# Reshaping a minibinder against an SH3b domain

A valine on an exposed strand sits at the centre of this site, offering its backbone to a binder strand and its side chain to a binder helix. It belongs to the target, an SH3b domain-containing protein from Betaproteobacteria. All structures and binding effects described here are computed predictions, not laboratory measurements.

Target sequence: MNLARCSMLGLGLLSALAAVPVRALDFRSVAEPAVLQDGPAAKGKPRYVIARATPVELVFDAEGWSKVRDSSGDMTWIETRFLSPRRTVMIRAERAQVRSQPDDKAALVFEAEKDVVLDLQEAASAGWAKVRHRGGQSGYVRALQVWGL

Starting binder, 63 residues: MSKLKKISFESEGKDLADAAEKFDEFLEDNFDDFPVPVRAEITVDKDDPDEPKFKVSYMAVKR

Modelled complex:
Amino acid sequence: MNLARCSMLGLGLLSALAAVPVRALDFRSVAEPAVLQDGPAAKGKPRYVIARATPVELVFDAEGWSKVRDSSGDMTWIETRFLSPRRTVMIRAERAQVRSQPDDKAALVFEAEKDVVLDLQEAASAGWAKVRHRGGQSGYVRALQVWGL
Amino acid sequence: MSKLKKISFESEGKDLADAAEKFDEFLEDNFDDFPVPVRAEITVDKDDPDEPKFKVSYMAVKR
């Protein structure tokens, strides 16, 4: 008589595969030199000037002000009007090779040192991103060597 | 440690826009020497609202 109790509670837990959607990071670039503050609007104090083209992650967007994260992980506030949807990336490796094809054996087009900013021409695919230097050269860099993808 | 160079920038502006423009001009003038940090620190003195002082500075070590 003690073998007949099968608890249905245990079976209900086996199917709890919740597919939590992963949000893609929302990257922007600085359209022109801008002030970064430690808080939005009049509540914040000016702390830094950020260079044009610098990639930032949009963390929070409030009317007229945006909270952004830079490559160091610091979060600051910028007026939203200084953010552009134009995508850029920043070299995070000490030196990165930009190649003619997305292949380690492809011809070298140029090298870029850490903190160099490049225009992102195509979204990353198969571990490579297509980038363009402000001097006009274009090529493929390993996605792991850049920040801002 | 060899080949490390200190690069610094310092200026004063009459307002935040002037300070930002001076930083941008510094970066443009030094484009071929490699962009150094993408931001510079502001020290702001607003004791006199008719003559606020905006000092922009940074220092970086470059290889």
């Amino acid at each position: 008589m003690n073998l007949a109790r099968c608890s249905m509670l245990g079976l209900g837990l086996l199917s709890a595969l919740a597919a939590v959607p992963v949000r893609a990071l929302d990257f922007r670039s600085v359209a022109e030199p801008a002030v970064l503050q430690d808080g939005p609007a009049a509540k914040g104090k000016p702390r830094y000037v950020i260079a044009r083209a610098t990639p930032v992650e949009l963390v929070f967007d409030a009317e007229g002000w945006s909270k952004v994260r830079d490559s160091s992980g610091d979060m600051t506030w910028i007026e939203t009007r200084f953010l552009s949807p134009r995508r850029t990336v920043m070299i995070r490796a000490e030196r990165a090779q930009v190649r003619s094809q997305p292949d380690d054996k492809a011809a070298l087009v140029f090298e870029a040192e850490k903190d160099v900013v490049l225009d992102l021409q195509e979204a990353a695919s198969a571990g490579w991103a297509k980038v363009r230097h402000r001097g006009g050269q274009s090529g493929y860099v390993r996605a792991l060597q850049v920040w801002g993808l | 440690m060899s080949k490390l160079k200190k690069i610094s920038f310092e200026s004063e502006g009459k307002d935040l826009a002037d300070a930002a423009e001076k930083f941008d001009e510094f970066l443009e003038d030094n484009f071929d020497d490699f962009p150094v940090p993408v931001r510079a620190e502001i020290t702001v003195d607003k004791d006199d609202p008719d003559e606020p002082k905006f000092k922009v500075s940074y220092m970086a070590v470059k290889r």

At the start, the binder's V38, A40 and I42, in and around strand 2, form backbone hydrogen bonds with target A51, V49 and R47, respectively. Binder helix 1 covers target V49 and forms salt bridges with target R52 and R134. Each variant is made from the running best, initially this design, and compared with it.

## 1. A40→F and I42→H

Problem: What happens when two of the binder's strand-pairing residues acquire rings?

Solution: A40→F with I42→H is predicted to be severely damaging. Originally, A40 pairs with target V49, while I42 nestles among target V35 and P46 through V49. The variant cannot be placed reliably. Crowding at 40 or polarity at 42 could be responsible.

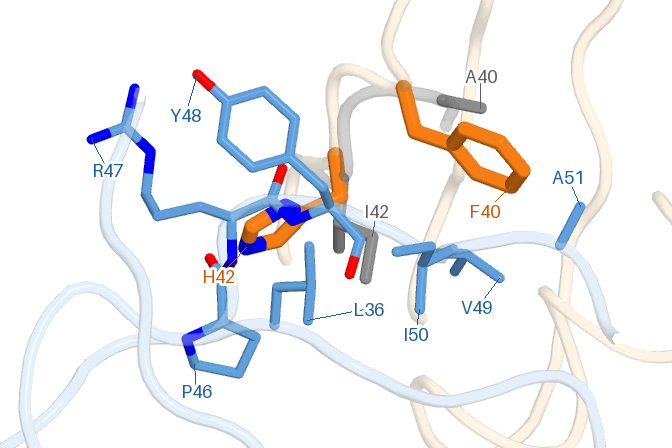
I42→H and A40→F laid onto the earlier pose near target P46 through A51, with old side chains gray, new ones orange and target residues blue. Only one of the repeated predictions is pictured each time, with dashes for its possible hydrogen bonds; some don't hold up in repeat predictions, and the text doesn't count them.

## 2. A20→K and A40→Q

Problem: How do long polar side chains fare in place of two binder alanines?

Solution: The prediction for A20→K with A40→Q is damaging. Both alanines meet target V49, one from helix 1 and one from strand 2. No dependable complex emerges, perhaps because this nonpolar spot has little room for long polar groups.

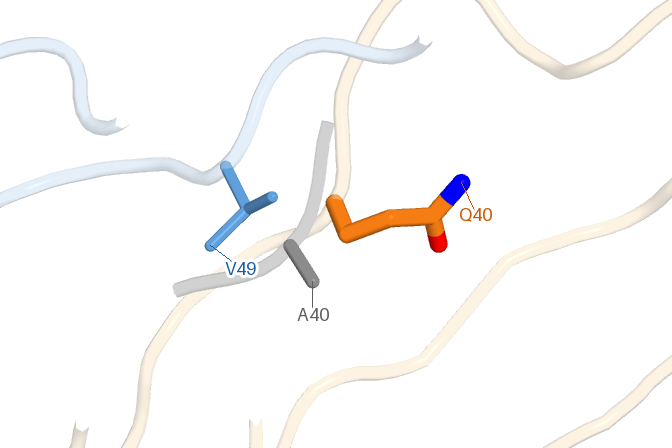
A40→Q beside target V49.

## 3. E28→D and R39→M

Problem: What follows from altering two of the binder's salt-bridging residues?

Solution: E28→D with R39→M is predicted to be tolerated, leaving the running best unchanged. The shorter D28 loses the helix's bridge to target R134. On strand 2, M39 gives up bridges to target D70 and D74 but lies against target L36, Y48, I50 and D70. The added nonpolar contact may offset the lost charge pairing.

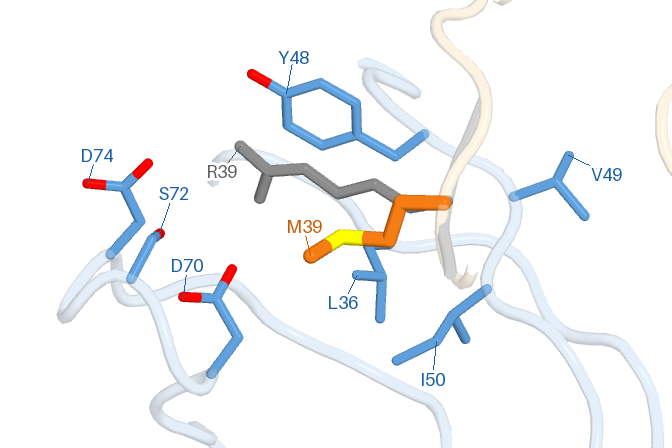
R39→M among target L36, Y48, I50, D70 and D74.

## 4. F23→L and R39→W

Problem: What if the binder loses a ring on helix 1 and gains one on strand 2?

Solution: Together, F23→L and R39→W are predicted to be damaging. In the running best, F23 covers target V49 and A51, and R39 reaches target D70 and D74. The variant's placement is uncertain. Leucine may cover less, or rigid tryptophan may fit poorly where arginine can bend.

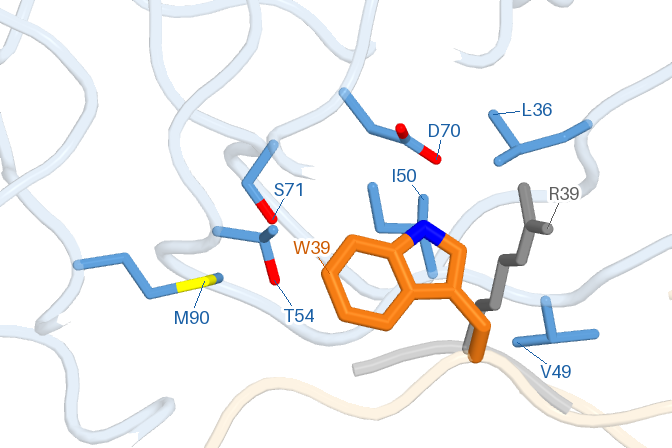
R39→W near target L36, I50, T54 and D70.

## 5. A20→Y and L27→E

Problem: How does the binder helix respond to a ring and an acid on its contact face?

Solution: A20→Y with L27→E is predicted to be strongly damaging. A20 ordinarily rests on target V49 and L27 on target A51, but no trustworthy arrangement is found for the variant. Tyrosine plausibly pushes the helix away, while glutamate brings charge to a nonpolar contact.

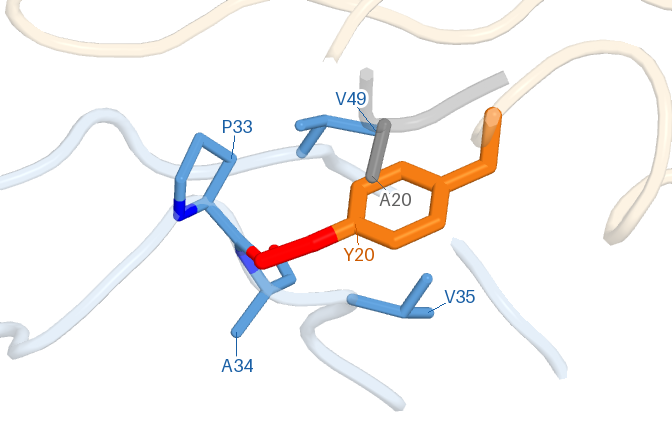
A20→Y near target P33, A34, V35 and V49.

## 6. L4→E and D24→N

Problem: What is the effect of adding a charge to a binder loop and removing one from the helix?

Solution: L4→E and D24→N are predicted to be tolerated, though neither is kept. Position 4 makes no lasting target contact in either form. N24 stays against target P33 and swaps the salt bridge with target R52 for a hydrogen bond to its backbone. Binder E28 turns from target R134 to R52, possibly compensating.

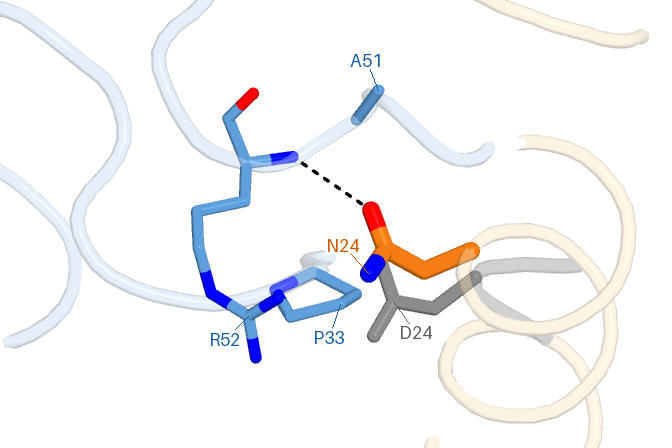
D24→N beside target P33, A51 and R52.

## 7. R39→S and I42→S

Problem: How do serines perform along the binder's pairing segment?

Solution: A severely damaging effect is predicted for R39→S with I42→S. Serine lacks both the charge that R39 offers target D70 and D74 and the nonpolar bulk that I42 sets against target P46 through V49. With no reliable complex, it is only an inference that backbone pairing needs this side-chain support.

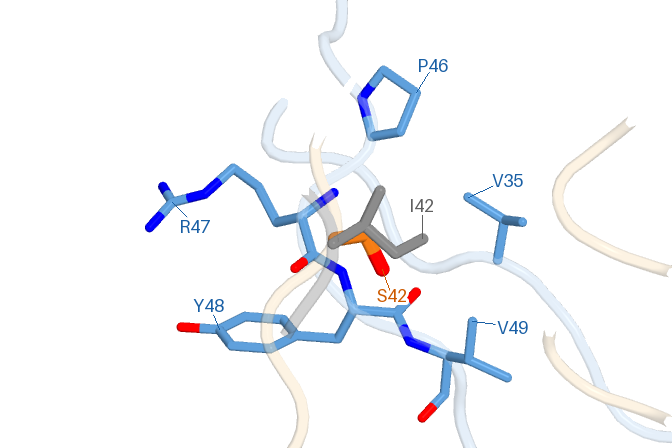
I42→S laid onto the earlier pose, beside target V35 and P46 through V49.

## 8. D24→A and A40→S

Problem: What comes of trimming a helix acid and adding a strand hydroxyl to the binder?

Solution: D24→A with A40→S is predicted to be highly damaging. Alanine cannot keep D24's salt bridge to target R52, and serine adds polarity where A40 meets target V49. Either could matter, but the modelled placement is too uncertain to tell.

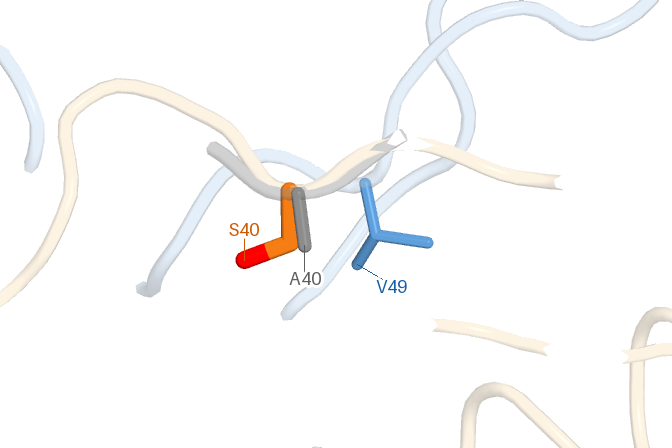
A40→S beside target V49.

## 9. E28→D and E41→Q

Problem: What happens when one binder glutamate shortens and another becomes neutral?

Solution: E28→D and E41→Q are predicted to be tolerated, and the running best stays. D28 bridges to target R52 instead of R134, while Q41 leans on target Y48 as the glutamate does. That contact apparently needs no negative charge.

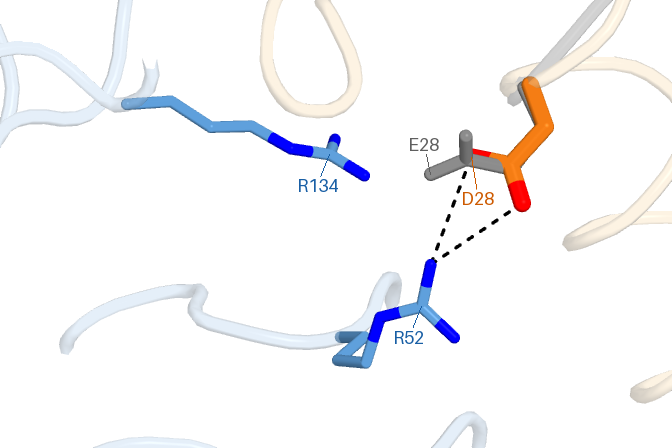
E28→D with target R52 and R134.

## 10. V38→K and E41→P

Problem: How does the binder fare with lysine just before strand 2 and proline within it?

Solution: V38→K with E41→P is predicted to be strongly advantageous and becomes the running best. K38 keeps the backbone bond to target A51 and contact with target T54 and M90, and also reaches target V117. P41 still rests on target Y48. In the helix, A20 gains contact with target A34, and D24 bonds to the backbone of target R52.

Lysine's length may extend the packing. Proline may stiffen the strand at a position whose backbone is not bonded to the target. Their contributions cannot be separated.

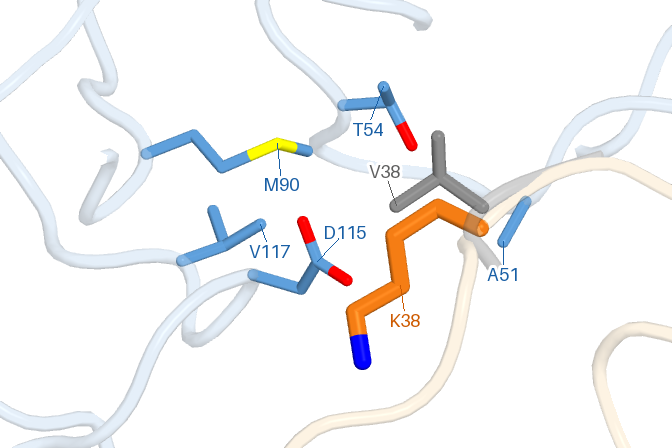
V38→K among target A51, T54, M90, D115 and V117.

## 11. F34→V and K38→H

Problem: What do two replacements in the binder loop before strand 2 do?

Solution: F34→V with K38→H is predicted to be tolerated but is not carried forward. Either residue at 34 only grazes target V116. H38 loses target V117 yet holds target A51, T54 and M90, and binder R39 gains a hydrogen bond to target S72. Lysine itself therefore seems dispensable at 38.

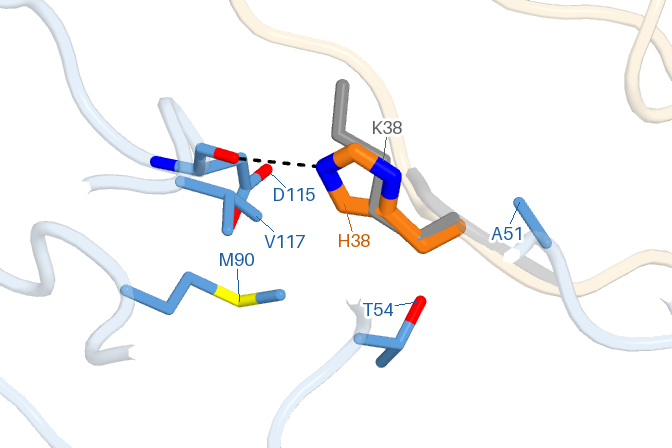
K38→H near target A51, T54, M90 and V117.

## 12. D24→T and K38→P

Problem: What results from threonine in the binder helix and proline in its loop?

Solution: The pair D24→T and K38→P is predicted to be severely damaging. T24 retains target P33 but loses target R52. P38 touches only target M90, and the backbone bond to target A51 disappears, probably because proline has no amide hydrogen to donate. Binder A20 and E28 also lose contacts.

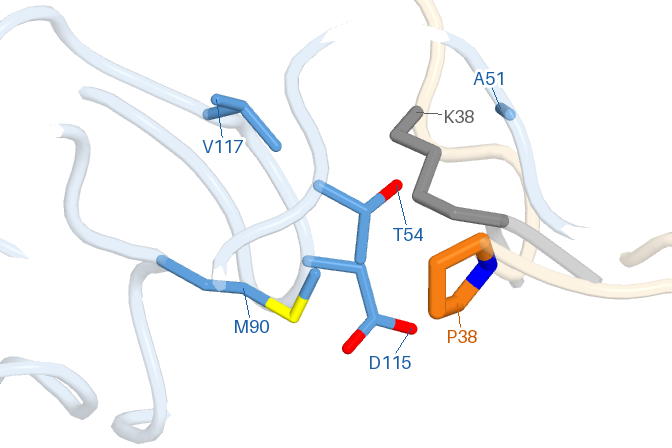
K38→P near target A51, T54, M90 and V117.

## 13. A20→G and A40→I

Problem: What if one binder alanine shrinks while the other grows?

Solution: A20→G with A40→I is predicted to be highly damaging. A20 fits against target P33, A34 and V49, whereas glycine merely brushes P33 and V49. I40 keeps its backbone bond, but binder V56 leaves target V49 and D24 loses its bond to the backbone of target R52. Glycine may loosen the helix, and isoleucine may crowd its neighbours.

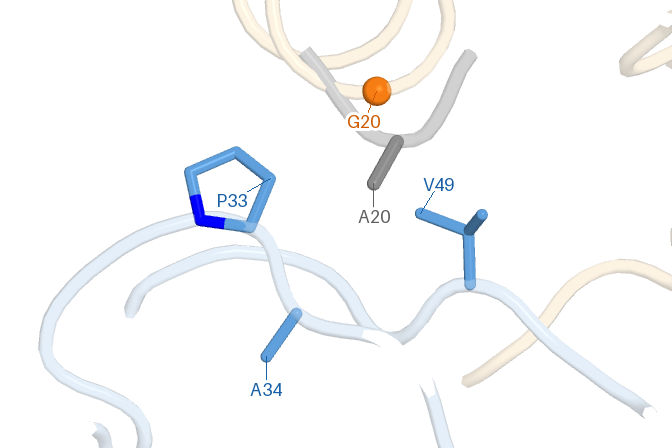
A20→G beside target P33, A34 and V49.

## 14. R39→P and I42→K

Problem: How do proline and lysine behave at these positions of the binder's pairing segment?

Solution: For R39→P with I42→K, the predicted effect is strongly damaging. The binder shifts. P39 forms a backbone bond with target V49, but the bridges to target D70 and D74 vanish. K42 keeps neither isoleucine's packing nor its backbone bond to target R47, suggesting that charge suits this patch poorly.

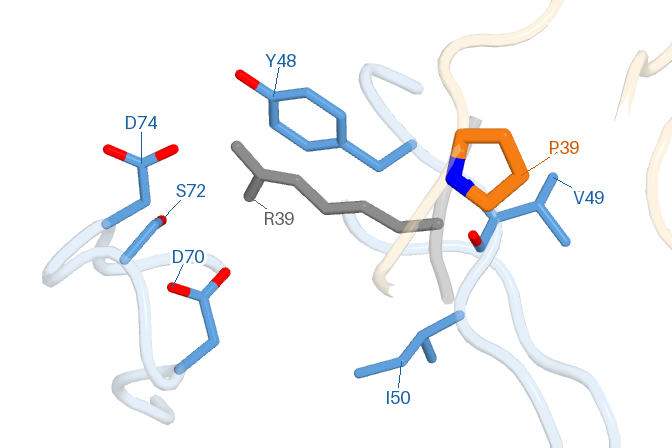
R39→P near target Y48, V49, D70 and D74.

## 15. A19→L and R39→K

Problem: What follows from enlarging a binder helix residue and exchanging one positive side chain for another?

Solution: A19→L with R39→K is predicted to be strongly advantageous, and both join the running best. L19 lightly touches target V49, with which alanine has no steady contact. K39 preserves the bridges to target D70 and D74, lies along target Y48 and I50, and adds a hydrogen bond to target S72.

Lysine may fit this acidic patch more neatly, and leucine may firm up the binder's core. These modest contact changes do not fully explain so large a gain.

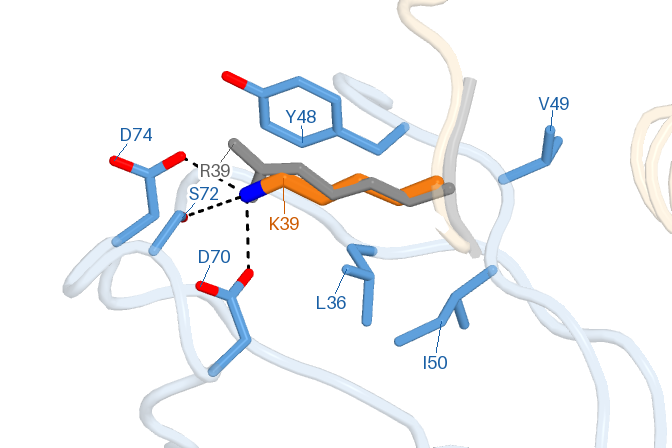
R39→K among target Y48, I50, D70, S72 and D74.

## 16. L16→A and K62→R

Problem: How does the binder respond to a shorter helix residue and an arginine on strand 4?

Solution: L16→A and K62→R are predicted to be tolerated, without displacing the running best. A16 still meets target V35 and P46, so leucine's bulk appears optional. Position 62 has no persistent target contact either way.

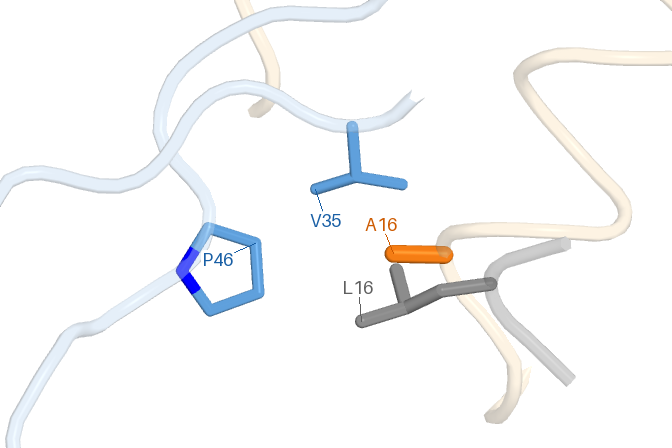
L16→A beside target V35 and P46.

## 17. A17→L and K46→E

Problem: What happens on replacing two binder residues that lack steady target contacts?

Solution: A17→L with K46→E is predicted to be tolerated and is not retained. L17 reaches from the helix to target F82, while the binder's loop residue E46 stays unengaged. An extra contact need not improve predicted binding.

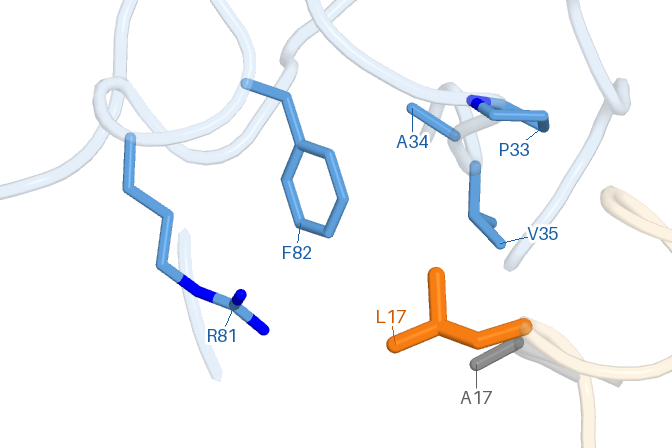
A17→L near target P33, V35, R81 and F82.

## 18. F23→W and V36→P

Problem: What do a larger helix ring and a loop proline do for the binder?

Solution: F23→W with V36→P is predicted to be damaging. W23 still covers target V49, but P36 loses valine's faint touch on target K114 and D115, and binder D33 loses its hydrogen bond and packing with target H133. Proline may redirect the loop, although tryptophan's bulk could also contribute.

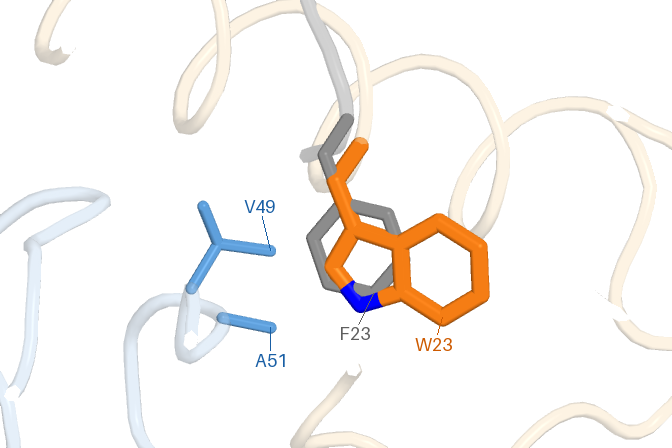
F23→W beside target V49 and A51.

## What this target wants from a binder

The overall best is variant 15, which carries A19→L, V38→K, R39→K and E41→P. Its interface is confidently modelled, and it is predicted to be far better than the start.

Final sequence: MSKLKKISFESEGKDLADLAEKFDEFLEDNFDDFPVPKKAPITVDKDDPDEPKFKVSYMAVKR

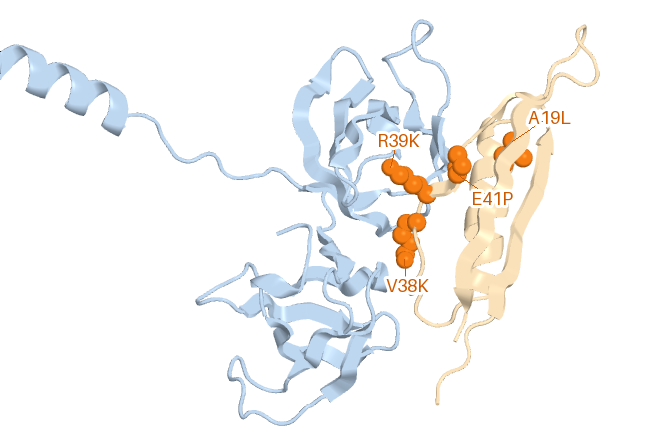
The whole final complex, with the target pale blue, the binder pale orange and side chains that differ from the start as orange spheres.

The predictions favor backbone pairing from binder positions 38, 40 and 42 to target A51, V49 and R47. Along this segment they favor lysine or histidine at 38, lysine at 39 facing target D70 and D74, alanine at 40, proline at 41 against target Y48, and nonpolar isoleucine at 42.

On the helix, they favor leucine at 19, alanine at 20 and phenylalanine at 23 around target V49, with aspartate or asparagine at 24 to engage target R52. Binder positions 16, 17, 28 and 34 appear more forgiving.

The predictions argue against proline at 38 or 39, polar residues at 42, and replacing A20, F23 or A40. Because every replacement comes paired with another, each single-position preference remains an inference.